# Replacements in a nanobody against adenosylmethionine decarboxylase

The target is adenosylmethionine decarboxylase from Candidatus Saccharibacteria.

Target sequence: MQDNQNKLSIVDQDSTLRIYNLDLRHKVRGLWDENIPLINHTVIEARGLPDEFLNSSKLLKDACDAFCRDTGLSVVERRIHQFEPIGKTVFYVLEESHLSMHTWPESGYLHMDLVTCTKKEKEPLDVAAIFNRHFQPSHIRYIKLKY

Starting nanobody, numbered sequentially along its chain: QVQLVESGGGLVQPGGSLRLSCAASGSIFSINVRGWYRQAPGKQRELVAHISSSDNTKYADSVKGRFTISRDNAKNTVYLQMNSLKPEDTAVYYCNELSLDTSVGYGDSLFFYNSWGQGTQVTVSS

Structure prediction before any mutation:
């Protein structure tokens, strides 16, 4: 099998867990391998967050700062944008690349992208535990991409 | 799906002790982080202590030296021994488990389950 990492494995269950993992490096990186960084892309989806939390720039910033500290990510710049009528986008420039969050307070939902080009990776359970400590959702989905 | 049931809360004098228990049932996974959070009135819920399936522990600074987390794998139960209790420890205590299902997945595919208990009240007052 030439590209077993191109297969998408999505489990849509009653549980709060969905796993999606894709590694394209062995298939398409021939020309692309020359001094091009490896990208680690983590997506976390969370449900069951209070709308007061998801509507608060201060609470989102405090949680995101704590998440970055505990995962060893260095924050360079922060921007928070309020959408009308509701919802926020939080964007962090990191030394390692970036982290973004998007909130839907009416649904109790938060979507997080974490993109890094570091060779060191934390174990998924460790990252999820750090996220759980600071965001405390009722449900978590975790997706990891490498390219 | 993991179900979590807390017990052991109650009313205690300052300086007293309580032991909380959190029994897990349903789908049990060997790789997990189990722990205790608490929420005092008007405050955000905060981590008190957690313990991983590899016995790594973490404690909130406010409880270090007074609280001890432990587990009994035969009973699928996590304990929080709370000593030298202070009025500031008054809160609803919630059990939490974040677990990884390694039996489902392919390559780097991972399944996490996150479960919360209903909470048990701890009140420290004279």
């Amino acid at each position: 099998m030439q590209d077993n990492q191109n297969k998408l494995s999505i489990v849509d269950q009653d549980s709060t867990l969905r796993i999606y993992n894709l590694d394209l490096r062995h298939k398409v990186r021939g020309l692309w391998d020359e001094n091009i960084p490896l990208i680690n892309h983590t997506v976390i989806e969370a449900r069951g967050l209070p709308d007061e939390f998801l509507n608060s720039s201060k609470l989102l910033k405090d949680a995101c700062d704590a998440f970055c500290r505990d995962t060893g990510l260095s924050v360079v710049e922060r921007r928070i944008h309020q959408f009308e009528p509701i919802g926020k986008t939080v964007f962090y420039v990191l030394e390692e690349s970036h982290l973004s969050m998007h909130t839907w307070p009416e649904s109790g939902y938060l979507h997080m992208d974490l993109v890094t080009c570091t060779k060191k990776e934390k174990e998924p359970l460790d990252v999820a535990a750090i996220f759980n400590r600071h965001f405390q959702p009722s449900h978590i989905r975790y997706i990891k991409l490498k390219y | 799906q993991v179900q979590l049931v807390e017990s052991g809360g109650g009313l205690v004098q300052p300086g007293g002790s309580l032991r909380l228990s959190c029994a897990a049932s349903g789908s049990i996974f060997s790789i997990n982080v189990r722990g205790w959070y608490r929420q005092a009135p008007g405050k955000q819920r905060e981590l008190v202590a957690h313990i991983s399936s590899s016995d790594n522990t973490k404690y909130a600074d406010s409880v270090k030296g007074r609280f001890t987390i432990s587990r009994d794998n035969a009973k699928n139960t996590v304990y929080l021994q709370m000593n030298s209790l202070k009025p500031e420890d008054t809160a609803v205590y919630y059990c939490n488990e974040l677990s990884l299902d390694t039996s489902v997945g392919y390559g780097d595919s991972l399944f996490f389950y996150n479960s919360w208990g209903q909470g048990t009240q701890v009140t420290v007052s004279s």

All structures and changes in binding described here are computed by a model that evaluates predicted interfaces, and none is measured.

## V33P

Replacing V33 in the binder's CDR1 with proline is predicted to be strongly deleterious. In the parent, here the starting design, the valine rests against L125 on a target helix, whereas the mutant cannot be placed reliably on the target. Proline is also nonpolar, but it restricts the backbone and removes an amide hydrogen, so it may distort the segment that presents this contact.

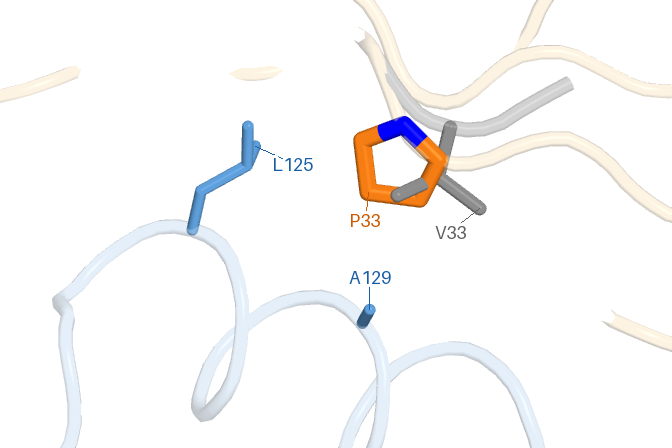
V33P beside target L125 and A129, with the old side chain in gray, the new one in orange and target residues in blue. Only one of the repeated predictions is pictured each time, with dashes for its possible hydrogen bonds; a bond that most other predictions lack is treated as absent in the text.

## L110E

The predicted effect of L110E, in CDR3, is negative. The parent's leucine lies against the ring of target P124, and the glutamate mutant has no dependable binding geometry. A carboxylate is costly to pull out of water without a polar partner, which probably makes it a poor match for this nonpolar surface.

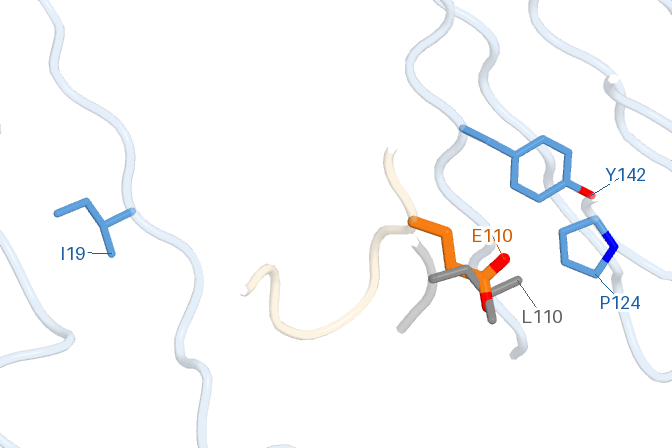
L110E with target I19, P124 and Y142.

## L98G

The CDR3 mutant L98G underperforms the parent in silico by a wide margin. Binder L98 covers target A128 and A129, helix residues whose small side chains let a larger one approach closely. Glycine leaves nothing to fill that space and also loosens the backbone. Either effect could matter, though the mutant's modelled complex is too uncertain to tell.

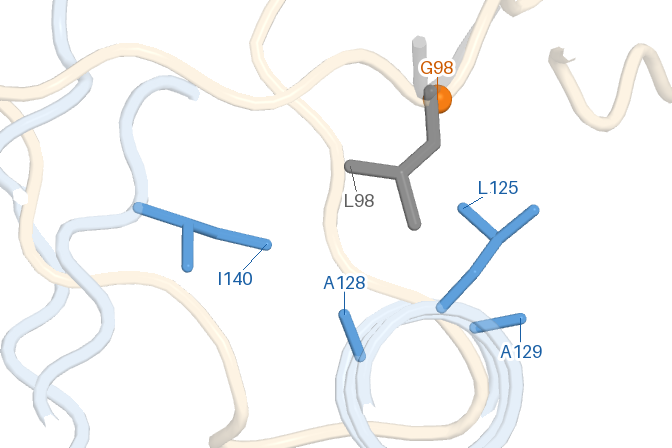
L98G laid onto the parent's pose, near target L125, A128, A129 and I140.

## L98T

Threonine at the same position, L98T, is expected to reduce affinity sharply. Again no trustworthy pose emerges. Threonine is shorter than leucine, branches next to the backbone and carries a hydroxyl, so it plausibly lacks the shape and nonpolar reach to cover target A128 and A129.

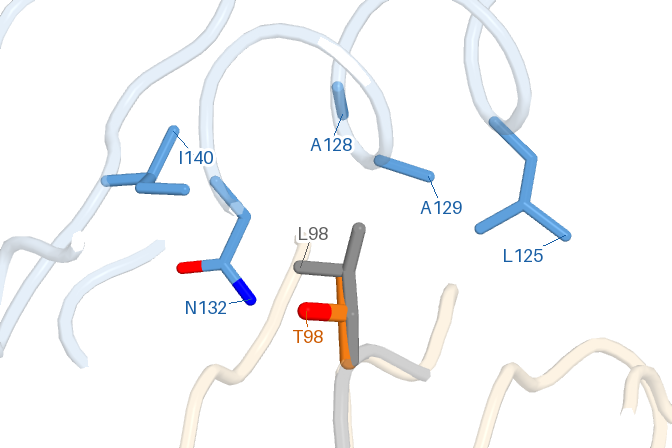
L98T superimposed on the parent's pose, with target A128, A129 and N132 among the residues drawn.

## L110D

L110D is predicted to destabilize the complex severely. The leucine that meets target P124 is gone, and the model finds no convincing placement for the mutant. As with glutamate, a charge at a nonpolar contact is the likely problem. Aspartate may fare worse because its shorter chain has less freedom to turn that charge toward solvent.

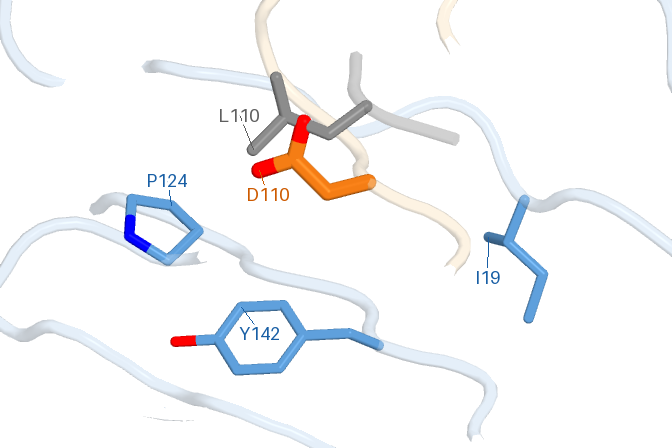
L110D next to target I19, P124 and Y142.

## L98W

Enlarging binder L98 to tryptophan has a strongly negative predicted effect. The mutant's contacts cannot be assigned with confidence, but a rigid indole may be too bulky for the space over target A128 and A129. Taken with glycine and threonine, this suggests that the site selects for size and shape as well as hydrophobicity.

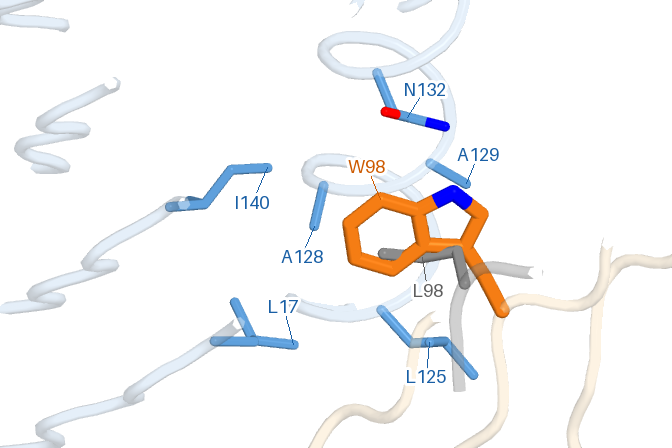
L98W among target L125, A128, A129, N132 and I140.

## N96H

In CDR3, N96H is predicted to be highly deleterious. The parent's asparagine forms a hydrogen bond with target N132, while the histidine mutant yields no reliable complex. Histidine can also donate and accept hydrogen bonds, but its ring is larger and positions its polar atoms differently, which probably spoils the fit. The starting design is still the parent.

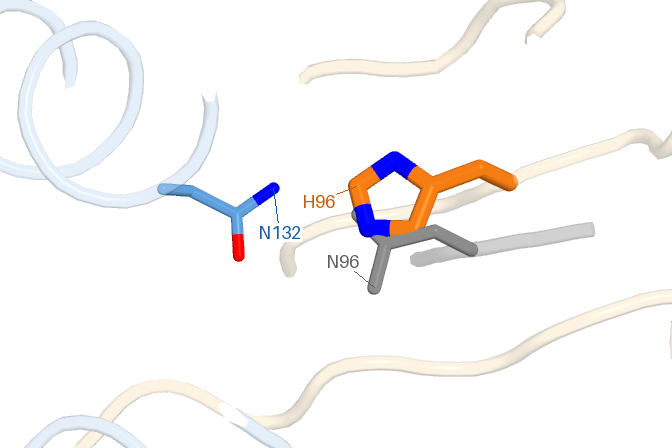
N96H and target N132.

## D108T

The CDR3 replacement D108T is expected to enhance affinity. The aspartate only grazes target I19, N21 and K146, whereas the threonine settles against target L22. The binder also shifts, so that its L98 gains contact with target N132 and its framework residue R45 stops packing against target Q136.

Threonine removes a charge and supplies a methyl group, a sensible exchange next to a leucine. Some of the predicted gain may also come from the shift itself. D108T is carried forward as the new parent.

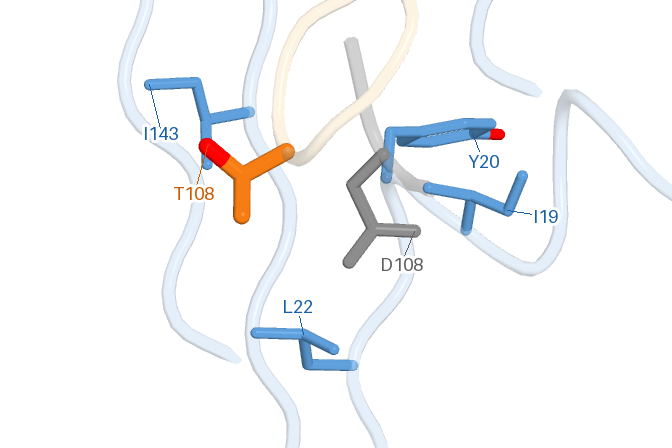
D108T with the old binder laid onto the new pose, near target I19, Y20, L22 and I143.

## L98N

Against this new parent, L98N underperforms in silico. The leucine contacts target A128, A129 and N132, but the mutant docks differently, with its asparagine touching target P50 and hydrogen bonding to the backbone of target F135 and Q136. These bonds belong to another binding arrangement, so they cannot be read as additions to the parent's interface. Leucine seems to help hold the binder on the helix, and it stays.

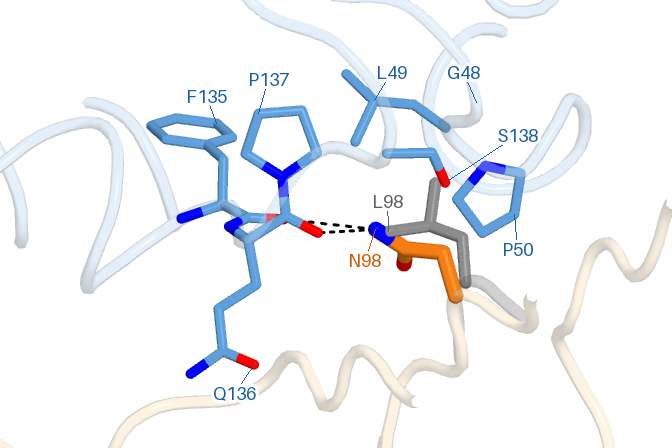
L98N with the old binder laid onto the new pose, near target P50, F135 and Q136.

## N32F

N32F, in CDR1, is predicted to destabilize the complex greatly. The parent's asparagine makes only glancing contact with target L125, and the mutant has no well-defined pose. The contacts do not explain so large a loss. One possibility is that the asparagine supports the shape of the loop between binder I31 and V33.

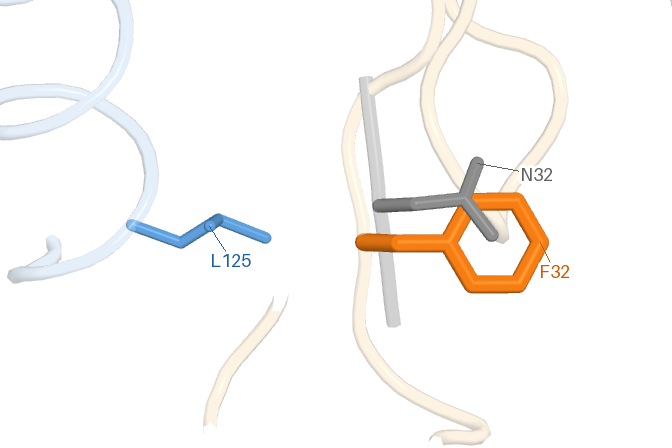
N32F beside target L125.

## L110A

Trimming binder L110 to alanine is expected to reduce affinity. In the current parent, the leucine nestles against target L17, P124 and Y142, and its backbone hydrogen bonds to that of Y142. Alanine keeps the bond and the packing with Y142 but no longer reaches L17 or P124. The pose shifts too, restoring the packing of binder R45 on target Q136 while separating binder L98 from target N132. Since the backbone bond survives, the lost nonpolar contact is the likelier cause.

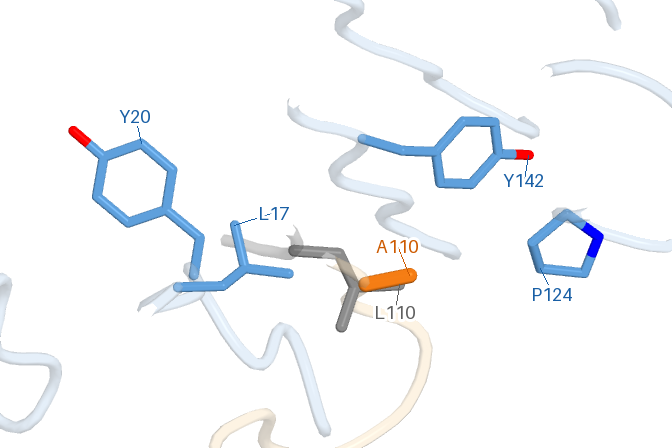
L110A with target L17, Y20, P124 and Y142.

## Y113K

The predicted effect of Y113K, in CDR3, is positive. Tyrosine and lysine each lie against target H139, and the new interaction appears elsewhere, as a hydrogen bond from binder framework residue Y37 to target N132. Lysine's flexible chain may preserve the local packing while letting the interface settle, although the contacts do not establish that link. Y113K joins D108T in the parent.

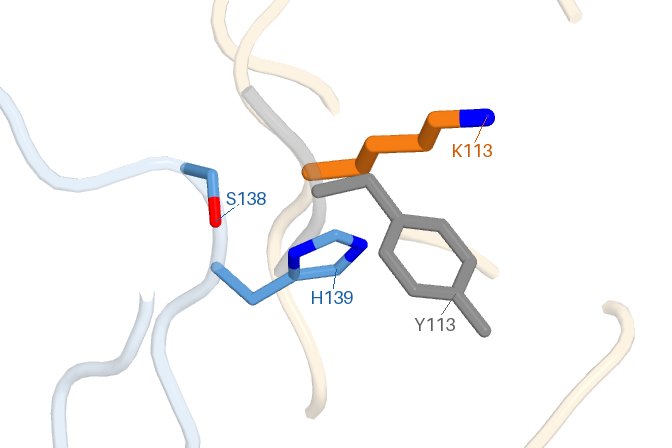
Y113K near target S138 and H139.

## L110Y

L110Y underperforms the D108T/Y113K parent in silico by a large margin. Here the leucine touches target Y20, P124 and Y142. Tyrosine retains P124, Y142 and the backbone hydrogen bond but loses Y20, and as the pose shifts, binder S109 loses its packing against target R141. The long, flat ring probably cannot occupy leucine's place without displacing the neighbouring part of CDR3.

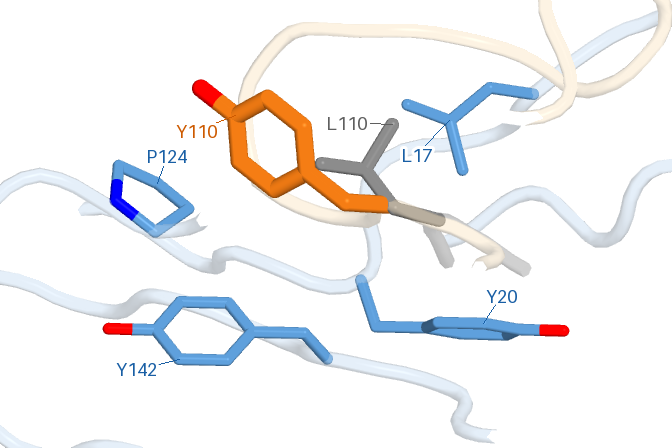
L110Y among target L17, Y20, P124 and Y142.

## T102E

The CDR3 replacement T102E is predicted to be neutral. Neither threonine nor glutamate makes a lasting contact with the target, so the added charge can presumably remain in water. Binder L110 loses its contact with target Y20 at no evident cost, which suggests that this contact is dispensable. The parent keeps T102.

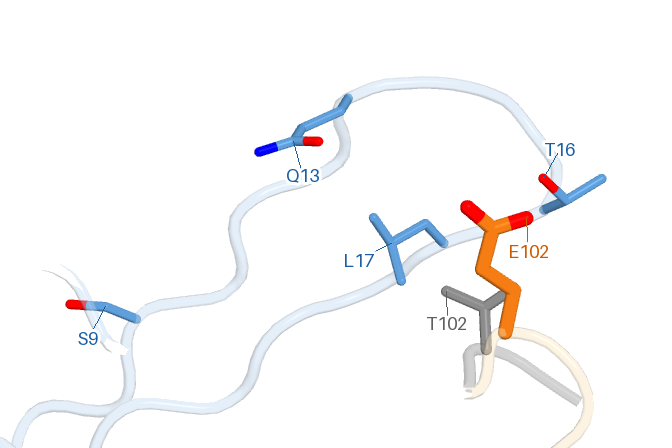
T102E with target S9, Q13, T16 and L17.

## F111H

F111H, also in CDR3, is predicted to stabilize the complex. Phenylalanine leans on target R141, and histidine preserves that contact while adding packing and a hydrogen bond with target H139. Nearby, binder S109 gains contact with target I143.

Alternate side chains of a strand point the same way, so target H139 and R141 present a shared polar surface. Histidine likely suits it by combining a flat ring with nitrogens that can hydrogen bond. The parent becomes D108T/F111H/Y113K.

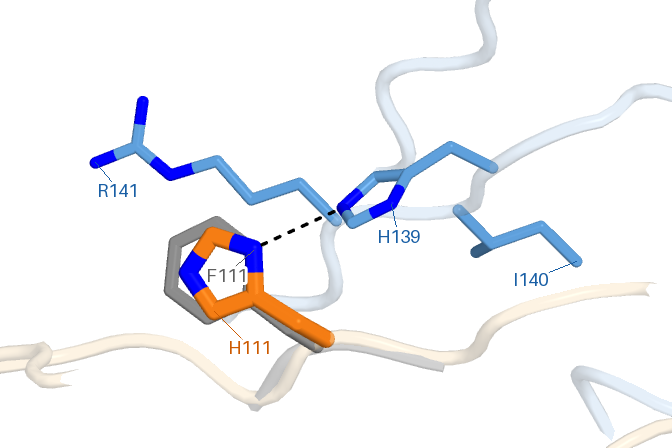
F111H beside target H139, I140 and R141.

## S109T

The conservative CDR3 replacement S109T is predicted to be deleterious. Serine sits against target R141 and I143 and hydrogen bonds to R141. Threonine keeps the packing but loses the bond, and binder R45 no longer packs against target Q136. The hydroxyl is still present, so the added methyl may be turning it away from its partner. Serine is retained.

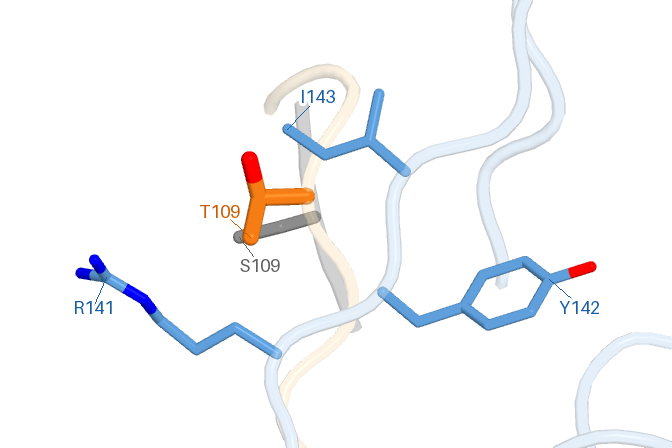
S109T near target R141, Y142 and I143.

## L110Y alongside H111

In the parent that now carries H111, L110Y is expected to reduce affinity substantially. Tyrosine maintains leucine's packing with target P124 and Y142 and the backbone bond to Y142, but gives up target I19. Binder S109 also loses its hydrogen bond to target R141 and its packing against R141 and I143. Tyrosine disturbs S109 in both backgrounds, supporting the inference that excess bulk at binder position 110 unseats its neighbour. The replacement is not kept.

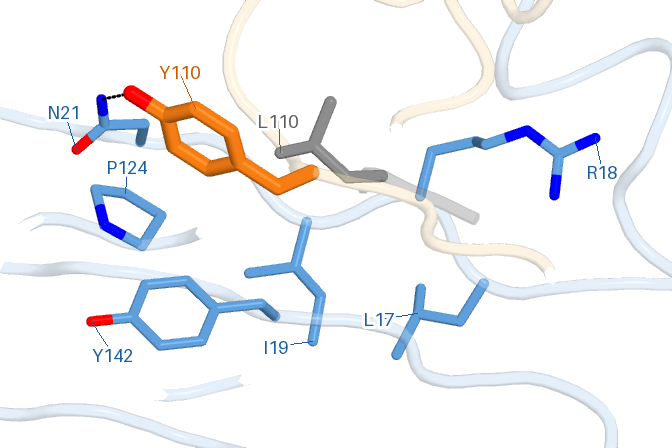
L110Y with target L17, I19, P124 and Y142 among the residues drawn.

## D108T/F111H/Y113K

The best design overall carries D108T/F111H/Y113K, all in CDR3. It far outperforms the starting nanobody in silico, although its interface is predicted with only moderate confidence.

Final sequence: QVQLVESGGGLVQPGGSLRLSCAASGSIFSINVRGWYRQAPGKQRELVAHISSSDNTKYADSVKGRFTISRDNAKNTVYLQMNSLKPEDTAVYYCNELSLDTSVGYGTSLHFKNSWGQGTQVTVSS

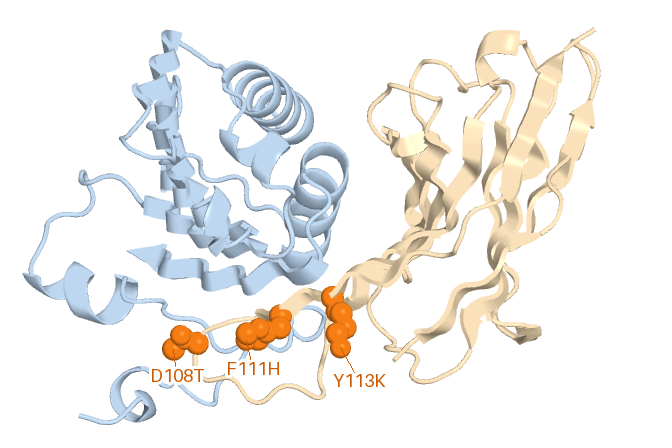
The whole final complex, with the target in pale blue, the binder in pale orange and the side chains of D108T/F111H/Y113K as orange spheres.

## What this target wants from a binder

The predictions favor well-fitted nonpolar side chains over the target helix at P124, L125, A128 and A129. Binder I31, V33, L98, L110 and F112 cover this patch. At positions 98 and 110, leucine outperforms every alternative tried, whether smaller, larger or more polar. The roles of I31 and F112 rest on modelled contacts alone.

Farther along the target, the favored chemistry turns polar. Binder Y37, N96 and N114 hydrogen bond to target N132, and histidine is a poor substitute at binder position 96. Binder framework residues Y37, R45, L47 and W116, none of them varied here, cover target R133 and Q136.

CDR3 also runs beside a target strand, with binder L110, F112 and N114 making backbone hydrogen bonds to target Y142, I140 and S138, respectively. The predicted gains all lie in and around this stretch. They favor an uncharged threonine at binder position 108 against target L22, a hydrogen-bonding histidine at 111 against target H139 and R141, and lysine over tyrosine at 113. Serine is preferred to threonine at binder position 109, where it bonds to target R141.

The predictions argue against proline at binder position 33, phenylalanine at 32, acidic residues at 110, and shrinking or enlarging either key leucine. They favor preserving the fit over the helix while tuning the CDR3 side chains along the strand.